Student: The target is bacterial aspartate 1-decarboxylase: MMRVMLKSKISYAKITSHELYYKGSITIDEEIMEKADLREGEKVEVLNLNNGERLETYAIKGTRQSGVICLNGPSARLGYTGDTIFILSYGFYADEEVVRLKARFVELDDKNKITNTYMA

The starting nanobody, numbered sequentially along its chain, is: QVQLVETGGGLVQAGGSLRLSCAASGNSISKYDFGWFRQAPGKQRELVAAITVRGRAYYADSVKGRFTISRDNTKGSVYLQMNSLKPEDTAVYYCAALYVGSLGVPYSYWGRGTQVTVSS

Here is the predicted structure of the unmutated complex.
């Protein structure tokens, strides 16, 4: 039996910009993507803590160590610069894999620098 | 589970200060992130400040430099010191908790709220 399980969670990311007239995506600093085990094109869920909005989109790489978190296209209507968000990705796992599964967590500061990573 | 009770709200003049307290009771308080949220009449609830299990604080841009969140795990208390209050800060303030081990779940435990009114 296959289960959908949390794979990665980026916590307390701050939106740095938005581009209303561009392809629907979220641009994420490449270092943050690497630490969160996110690949370019990977589906993510964005939870906006400031306004309660949820959206699904895909991740694209931003400049490494820039701290960029940019909502693009239709996604940009659901968050503003300065909002705090969680970014989540989910995977498909067999029951046998779930027993050993630990999700990857990445916490950011208010400049989107990585302050902690852990598995749980 | 965690139970949260807010105190310290009230009426204050613009430019004044107020300190909110959140009494958190339950098992493993030290394993929770805490947040203060607020909701003004006719507006969506918004994040004001959050503090992680490691003590890292996050602030909405609208309150940065004026508000300070802190926690005392020994007393099971979370505080929000609010300085230089503005009429725009008028809202019901809610204490909320997020278990750090939660798999993708946003803030799950909420207090009943305390009213803060800032007169001009």
């Amino acid at each position: 039996m296959m289960r959908v399980m949390l794979k990665s969670k980026i916590s307390y990311a701050k939106i740095t910009s938005h581009e209303l007239y561009y392809k629907g995506s979220i641009t994420i600093d490449e270092e943050i993507m690497e630490k969160a085990d996110l690949r370019e094109g990977e589906k993510v869920e964005v939870l906006n803590l400031n306004n309660g909005e949820r959206l699904e989109t895909y991740a694209i790489k931003g400049t490494r160590q820039s701290g960029v978190i940019c909502l693009n296209g239709p996604s940009a209507r659901l968050g503003y610069t300065g909002d705090t968000i969680f970014i989540l990705s989910y995977g498909f796992y067999a029951d046998e894999e779930v027993v050993r599964l630990k999700a990857r967590f990445v916490e950011l500061d208010d400049k989107n620098k990585i302050t902690n990573t852990y598995m749980a | 589970q965690v139970q949260l009770v807010e105190t310290g709200g009230g009426l204050v003049q613009a430019g004044g200060s107020l300190r909110l307290s959140c009494a958190a009771s339950g098992n493993s308080i030290s394993k929770y992130d805490f947040g203060w949220f607020r909701q003004a009449p006719g507006k969506q609830r918004e994040l004001v400040a959050a503090i992680t299990v490691r003590g890292r604080a996050y602030y909405a841009d609208s309150v940065k430099g004026r508000f300070t969140i802190s926690r005392d795990n020994t007393k099971g208390s979370v505080y929000l010191q609010m300085n230089s209050l503005k009429p725009e800060d008028t809202a019901v303030y809610y204490c909320a908790a997020l278990y750090v081990g939660s798999l993708g779940v946003p803030y799950s435990y909420w207090g009943r709220g305390t009213q803060v009114t800032v007169s001009s």

Tutor: Nothing here is measured in a lab; the structures and outcomes are all computed predictions.

Student: S102, in the binder's CDR3, only grazes the target's K9 and F105. Is binding predicted to be better with S102Y?

Tutor: No, worse. The variant has no reliable pose, so its contacts are unknown. Tyrosine may be too bulky for this part of the loop.

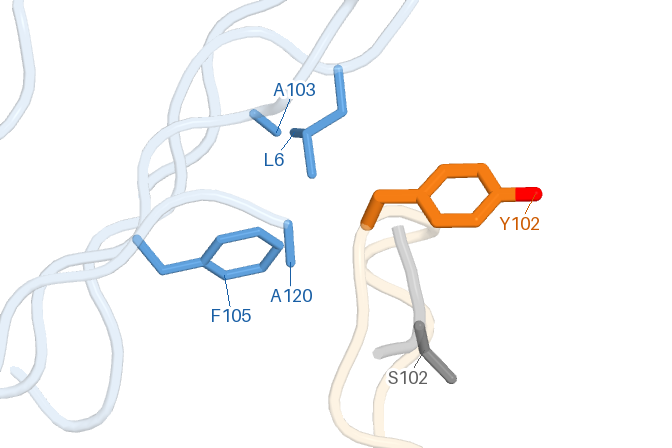
S102Y laid onto the parent's pose near target L6, F105 and A120, with the old side chain gray, the new one orange and target residues blue. Dashes in these pictures mark polar contacts in a single prediction; the text counts only contacts that most of the models share.

Student: In CDR2, R54 forms a salt bridge with the target's E107 and rests on its N116, while R56 lies against its D109. Is R54F with R56S likely to gain or lose affinity?

Tutor: Likely to lose a great deal, and no dependable pose emerges. Removing two positive charges beside acidic target residues could explain it, though neither substitution can be blamed individually.

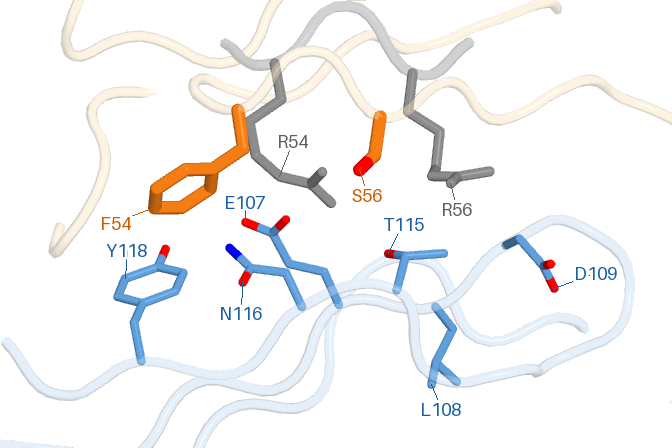
R54F and R56S with target E107, D109 and N116.

Student: Y58 in CDR2 sits against the target's Y12 and D109 and hydrogen-bonds to its L108 backbone. L103 in CDR3 brushes target L6, F105 and A120. Say whether Y58M with L103N raises predicted binding.

Tutor: It doesn't; it lowers it sharply, leaving the pose uncertain. Losing a flat ring at 58 could matter, as could putting a polar amide among hydrophobic neighbours at 103.

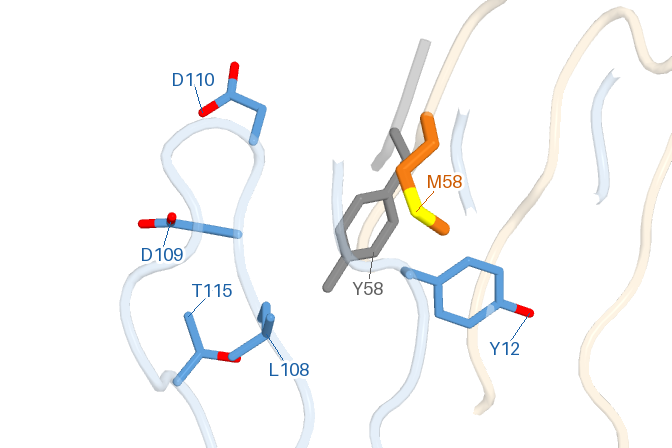
Y58M with target Y12, L108 and D109.

Student: Would you expect Y58H, replacing that same tyrosine, to destabilise the complex?

Tutor: No, the complex is likely stabilised, and this becomes the parent. H58 still lies against target Y12 and D109, without the bond to L108. Elsewhere, the binder's S102 backbone gains a hydrogen bond to target K9, and binder K64 no longer sits near the like-charged target K14, although binder R54 loses its salt bridge. A smaller ring may keep the useful packing while letting the binder settle differently.

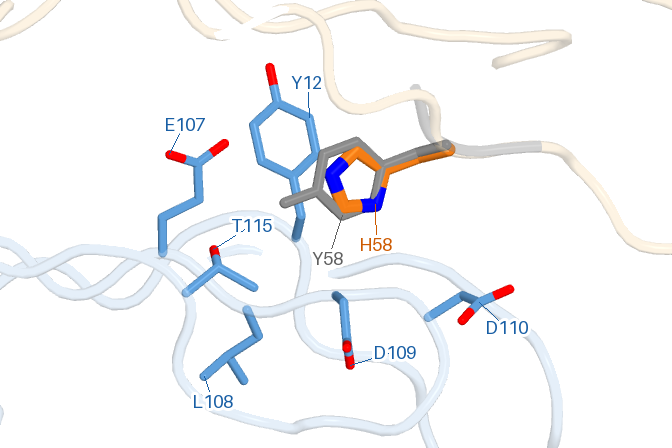
Y58H with target Y12, L108 and D109.

Student: V100 in CDR3 leans on the target's Y118. What's the verdict on V100P?

Tutor: Favourable: predicted binding improves, so the proline is carried forward. The Y118 contact gives way to a hydrogen bond between the P100 backbone and target K9. Proline restricts the backbone, and may hold the loop with a carbonyl facing that lysine.

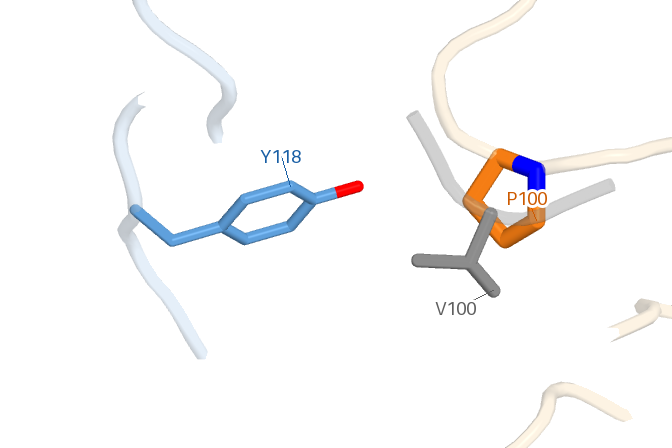
V100P with target Y118.

Student: The backbone of Y59, in CDR2, hydrogen-bonds to the target's K14. Does the binder do better with Y59R?

Tutor: No, predicted binding is about the same, and the parent stays. R59 makes only glancing contact with K14, which suggests that neither the tyrosine ring nor that bond is essential.

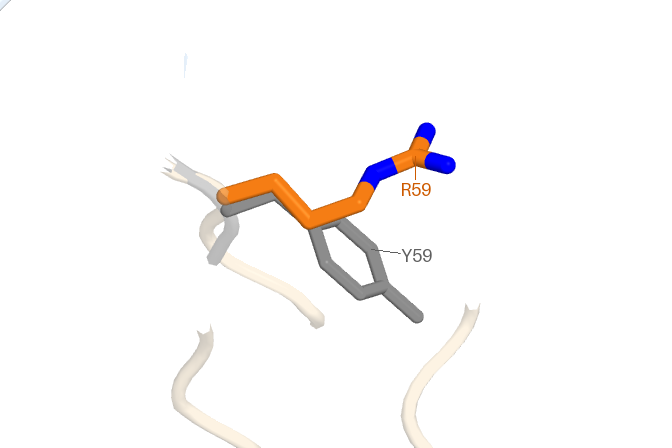
Y59R, with no target residue close enough to be drawn.

Student: D33 in CDR1 hydrogen-bonds to the target's Y12 and nestles against it. G104 in CDR3 skims target L47 and L88. Assess whether D33V with G104V is likely to gain or lose affinity.

Tutor: Likely to lose heavily, with no trustworthy pose. Valine cannot reproduce the aspartate's hydrogen bond, and it also has less backbone freedom than glycine. This design cannot separate those possibilities.

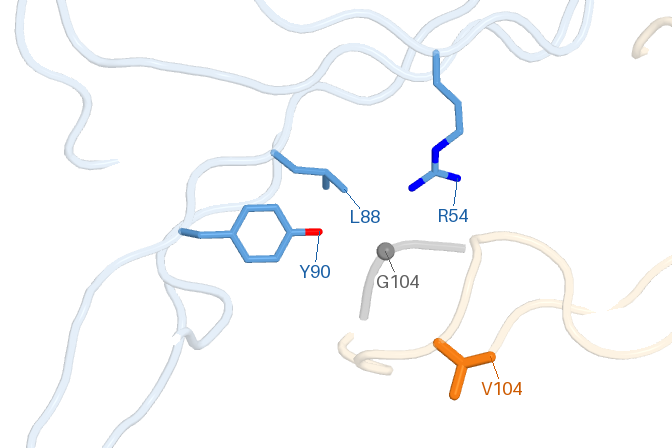
G104V laid onto the parent's pose near target R54, L88 and Y90.

Student: Binder R54 now just rests on the target's N116, and G101 in CDR3 lightly touches its F105 and Y118. Does R54F with G101F raise predicted binding?

Tutor: It doesn't; it lowers it greatly. F54 reaches target Y118 and F101 reaches target L6, but the binder shifts. New contacts appear, including a salt bridge from binder R56 to target E107, while the framework's Q44, E46 and L47 lose links to target N51, N50 and L49. The added rings may fit only by displacing the framework.

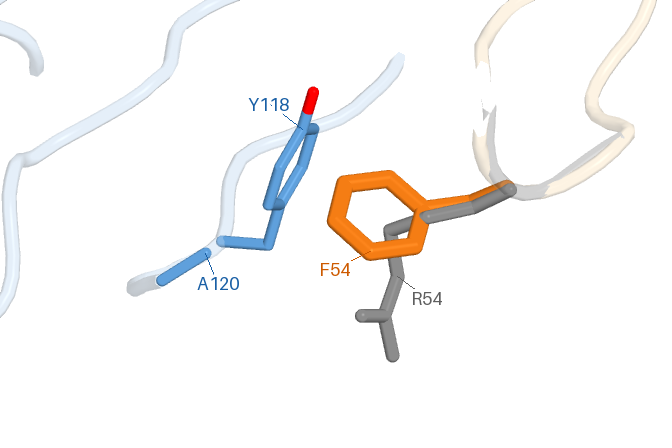
R54F with target Y118 and A120, the old binder laid onto the new pose.

Student: Y107 in CDR3 hydrogen-bonds to the target's Y12. Would you expect Y107L to destabilise the complex?

Tutor: Yes, it is likely much less stable. L107 finds no lasting contact, binder L98 comes off target F86, and the framework loses links to target N50 and N51. Leucine has no hydroxyl to offer Y12, and that bond may help position the surrounding interface.

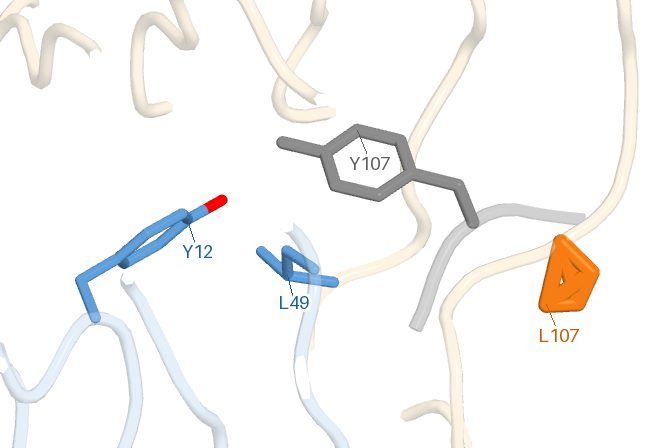
Y107L with target Y12 and L49.

Student: What's the verdict on Y59D, at the tyrosine whose backbone bonds to target K14?

Tutor: Unfavourable, with far weaker predicted binding and no settled pose. Since arginine is tolerated, losing the ring is an unlikely cause. A negative charge may be unwelcome near the target's D110.

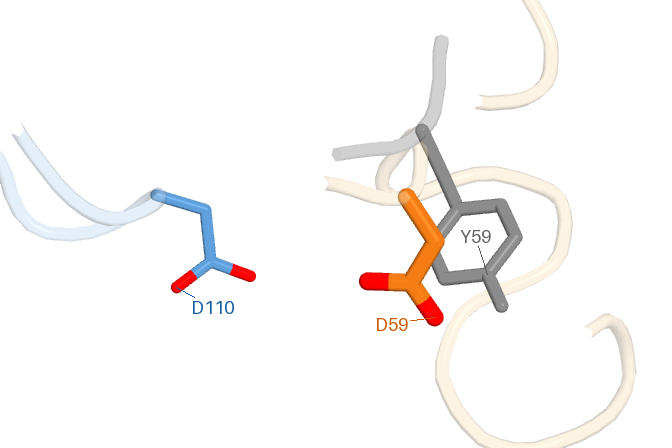
Y59D with target D110.

Student: A57 in CDR2 has no persistent target contact, and binder L103 now sits against the target's L6. Is binding predicted to be better with A57T and L103A?

Tutor: Yes, better, and both enter the parent. T57 still makes no steady contact, and A103 still meets L6, so a methyl group seems sufficient there. The contacts don't explain the gain, and neither substitution can take the credit alone.

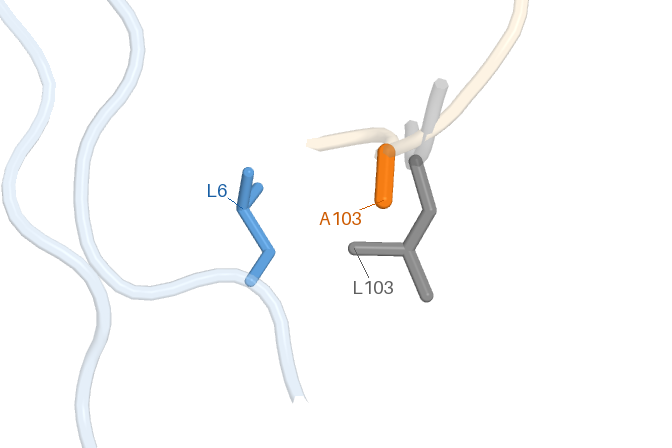
L103A with target L6.

Student: Binder G101 grazes the target's F105 and Y118, and the S102 backbone bonds to its K9. Is G101L with S102P likely to gain or lose affinity?

Tutor: Likely to lose a lot, and the binder cannot be placed with confidence. Both substitutions restrict the backbone, so together they may prevent the loop from taking the shape that meets K9.

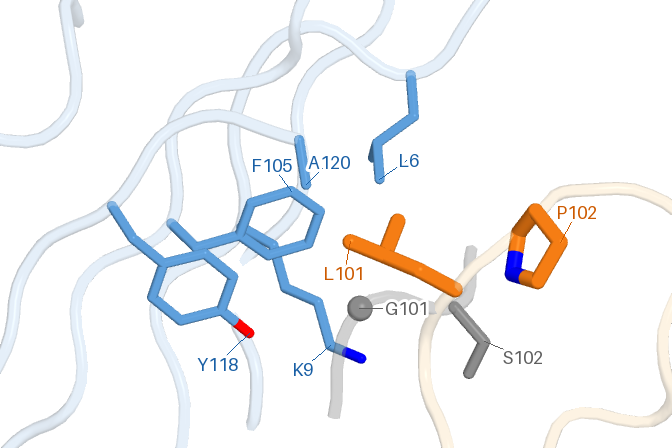
G101L and S102P laid onto the parent's pose near target L6, K9, F105 and Y118.

Student: Say whether S102A, at that same serine, raises predicted binding.

Tutor: It doesn't; it lowers it steeply. Both A102 and P100 lack the backbone bond to target K9, A103 leaves target L6, and binder Q44 stops resting on target N51. Alanine has the same backbone atoms, so serine's hydroxyl may support the loop's shape. With tyrosine also faring worse earlier, the position seems to need something both small and polar.

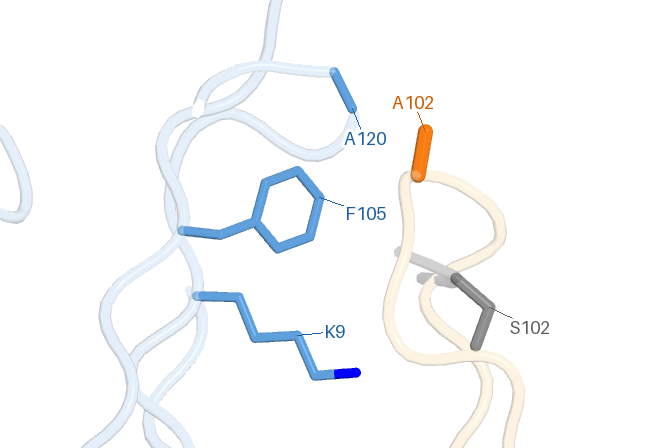
S102A with target K9, F105 and A120.

Student: H58 lies against the target's Y12 and D109. Would you expect H58I to destabilise the complex?

Tutor: Yes, it is likely destabilised severely. I58 keeps Y12 but loses D109, and the binder's L47, A50 and R56 lose contact with target T84, Y12 and T115, respectively. A branched hydrocarbon probably suits the gap between an aromatic and an acidic residue less well than a flat, polar ring does.

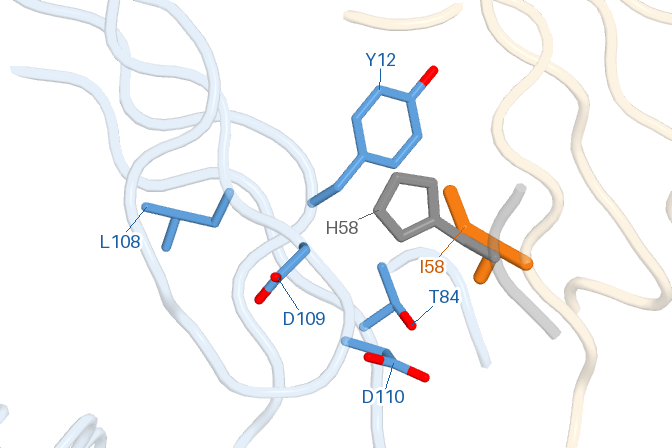
H58I with target Y12, T84 and D109.

Student: Binder G104 now skims the target's L47, L88 and Y90. What's the verdict on G104V alone?

Tutor: Neutral. Predicted binding is essentially unchanged, and the parent stays. V104 makes no regular target contact, so glycine seems dispensable here. That points to D33V as the likelier cause of the earlier pair's loss, although the parent has changed since.

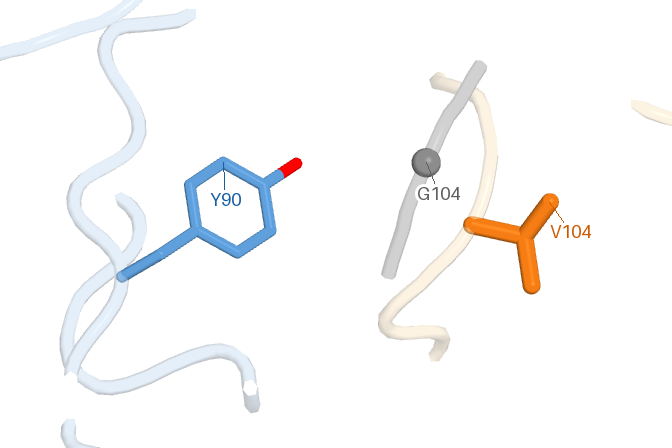
G104V with target Y90.

Student: Binder R56 now rests on the target's T115, with H58 against its Y12 and D109. Does the binder do better with R56S and H58I?

Tutor: No, predicted binding is far worse. S56 only brushes target E107 and N116, and I58 keeps just Y12. The binder shifts, trading framework contacts around target L49, N50 and N51 for a different set. H58I alone already causes a large loss, so this says little about serine at 56.

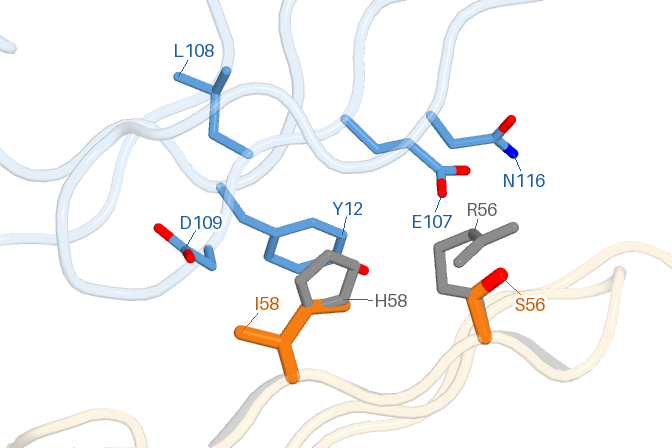
R56S and H58I with target Y12, E107, D109 and N116, the old binder laid onto the new pose.

Student: Assess whether G101Y, at the glycine grazing target F105 and Y118, is likely to gain or lose affinity.

Tutor: Likely to lose substantially. Y101 does settle against F105, and binder F37 picks up target L49. But the framework's Q44, E46 and L47 lose their usual links, and binder D61 ends up near the like-charged target D110. Every design with a large residue at 101 fares badly, suggesting that bulk here pushes the rest of the interface out of place.

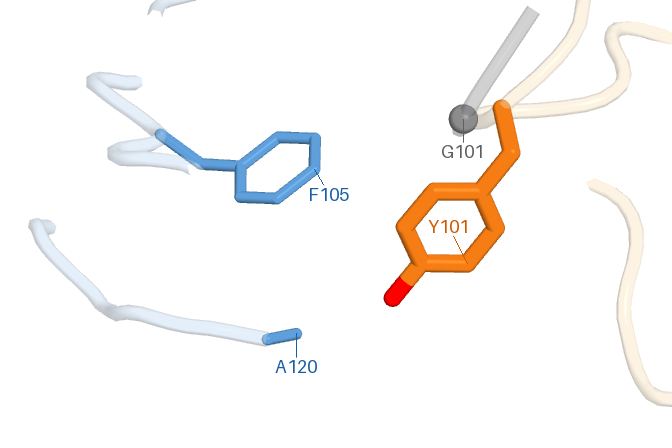
G101Y with target F105 and A120, the old binder laid onto the new pose.

Student: Binder R56 rests on the target's T115, and V105 in CDR3 lightly touches target L47 and R54. Does R56Q with V105I raise predicted binding?

Tutor: It doesn't; predicted binding is flat, so neither is kept. Q56 hydrogen-bonds to target T115 and the L108 backbone and lies against D109 and T115. I105 just grazes target K9, and binder P106 loses target L49. Gains and losses may cancel, but a positive charge at 56 appears unnecessary in this combination.

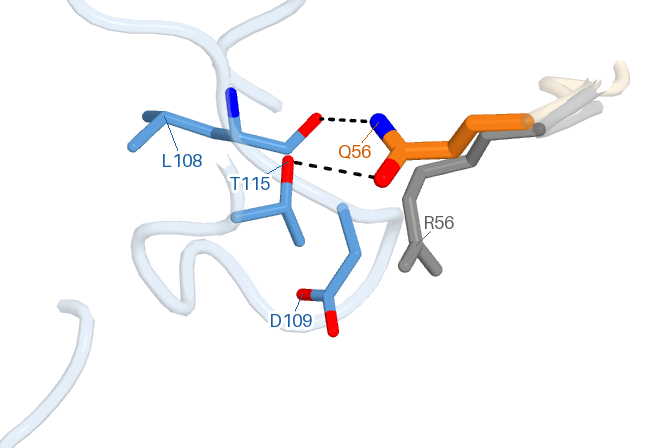
R56Q with target L108, D109 and T115.

Student: Would you expect V105T, at that same valine, to destabilise the complex?

Tutor: Yes, the complex is likely destabilised. T105 keeps no steady target contact. Threonine resembles valine in shape but is more polar, and isoleucine is tolerated alongside R56Q, so hydrophobic character may matter even at this lightly touching position.

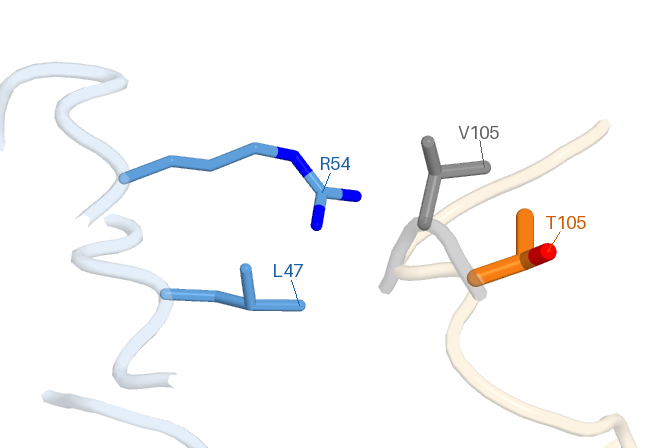
V105T with target L47 and R54.

Student: Which design comes out best overall?

Tutor: The one carrying A57T, Y58H, V100P and L103A: QVQLVETGGGLVQAGGSLRLSCAASGNSISKYDFGWFRQAPGKQRELVAAITVRGRTHYADSVKGRFTISRDNTKGSVYLQMNSLKPEDTAVYYCAALYPGSAGVPYSYWGRGTQVTVSS

It is predicted to bind far better than the starting nanobody, though confidence in its interface is only moderate.

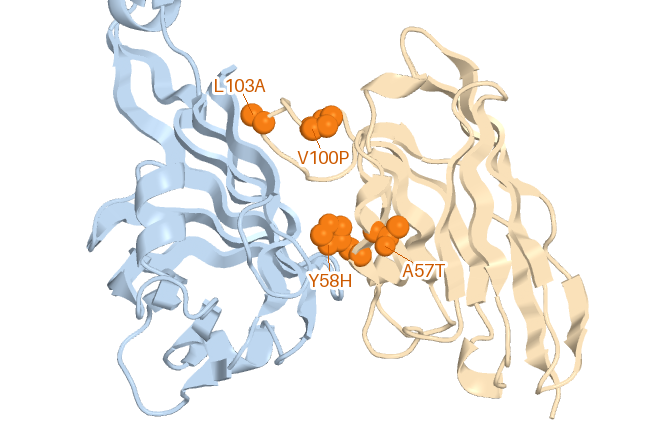
The whole final complex, with the target pale blue, the binder pale orange and the side chains that differ from the start as orange spheres.

Student: What does this target want from a binder?

Tutor: The predictions favour surrounding the target's Y12, with hydrogen bonds from binder D33 and Y107 and packing from A50, T52 and a flat, polar ring at 58, where histidine does best.

In CDR3, they favour glycine at 101 between P100 and S102, whose backbones bond to target K9. Alanine suffices against target L6 at 103, a hydrophobic residue suits 105, and L98 and P106 cover target F86.

The framework contributes too: Q44, E46 and L47 hold the target's L49 to N51 stretch, while D61 and K64 form salt bridges with target K14 and D110.

The predictions argue against bulk at binder position 101, replacing S102 or Y107, isoleucine at 58, aspartate at 59 and threonine at 105. They give little reward for a new local contact that comes at the cost of the framework's grip.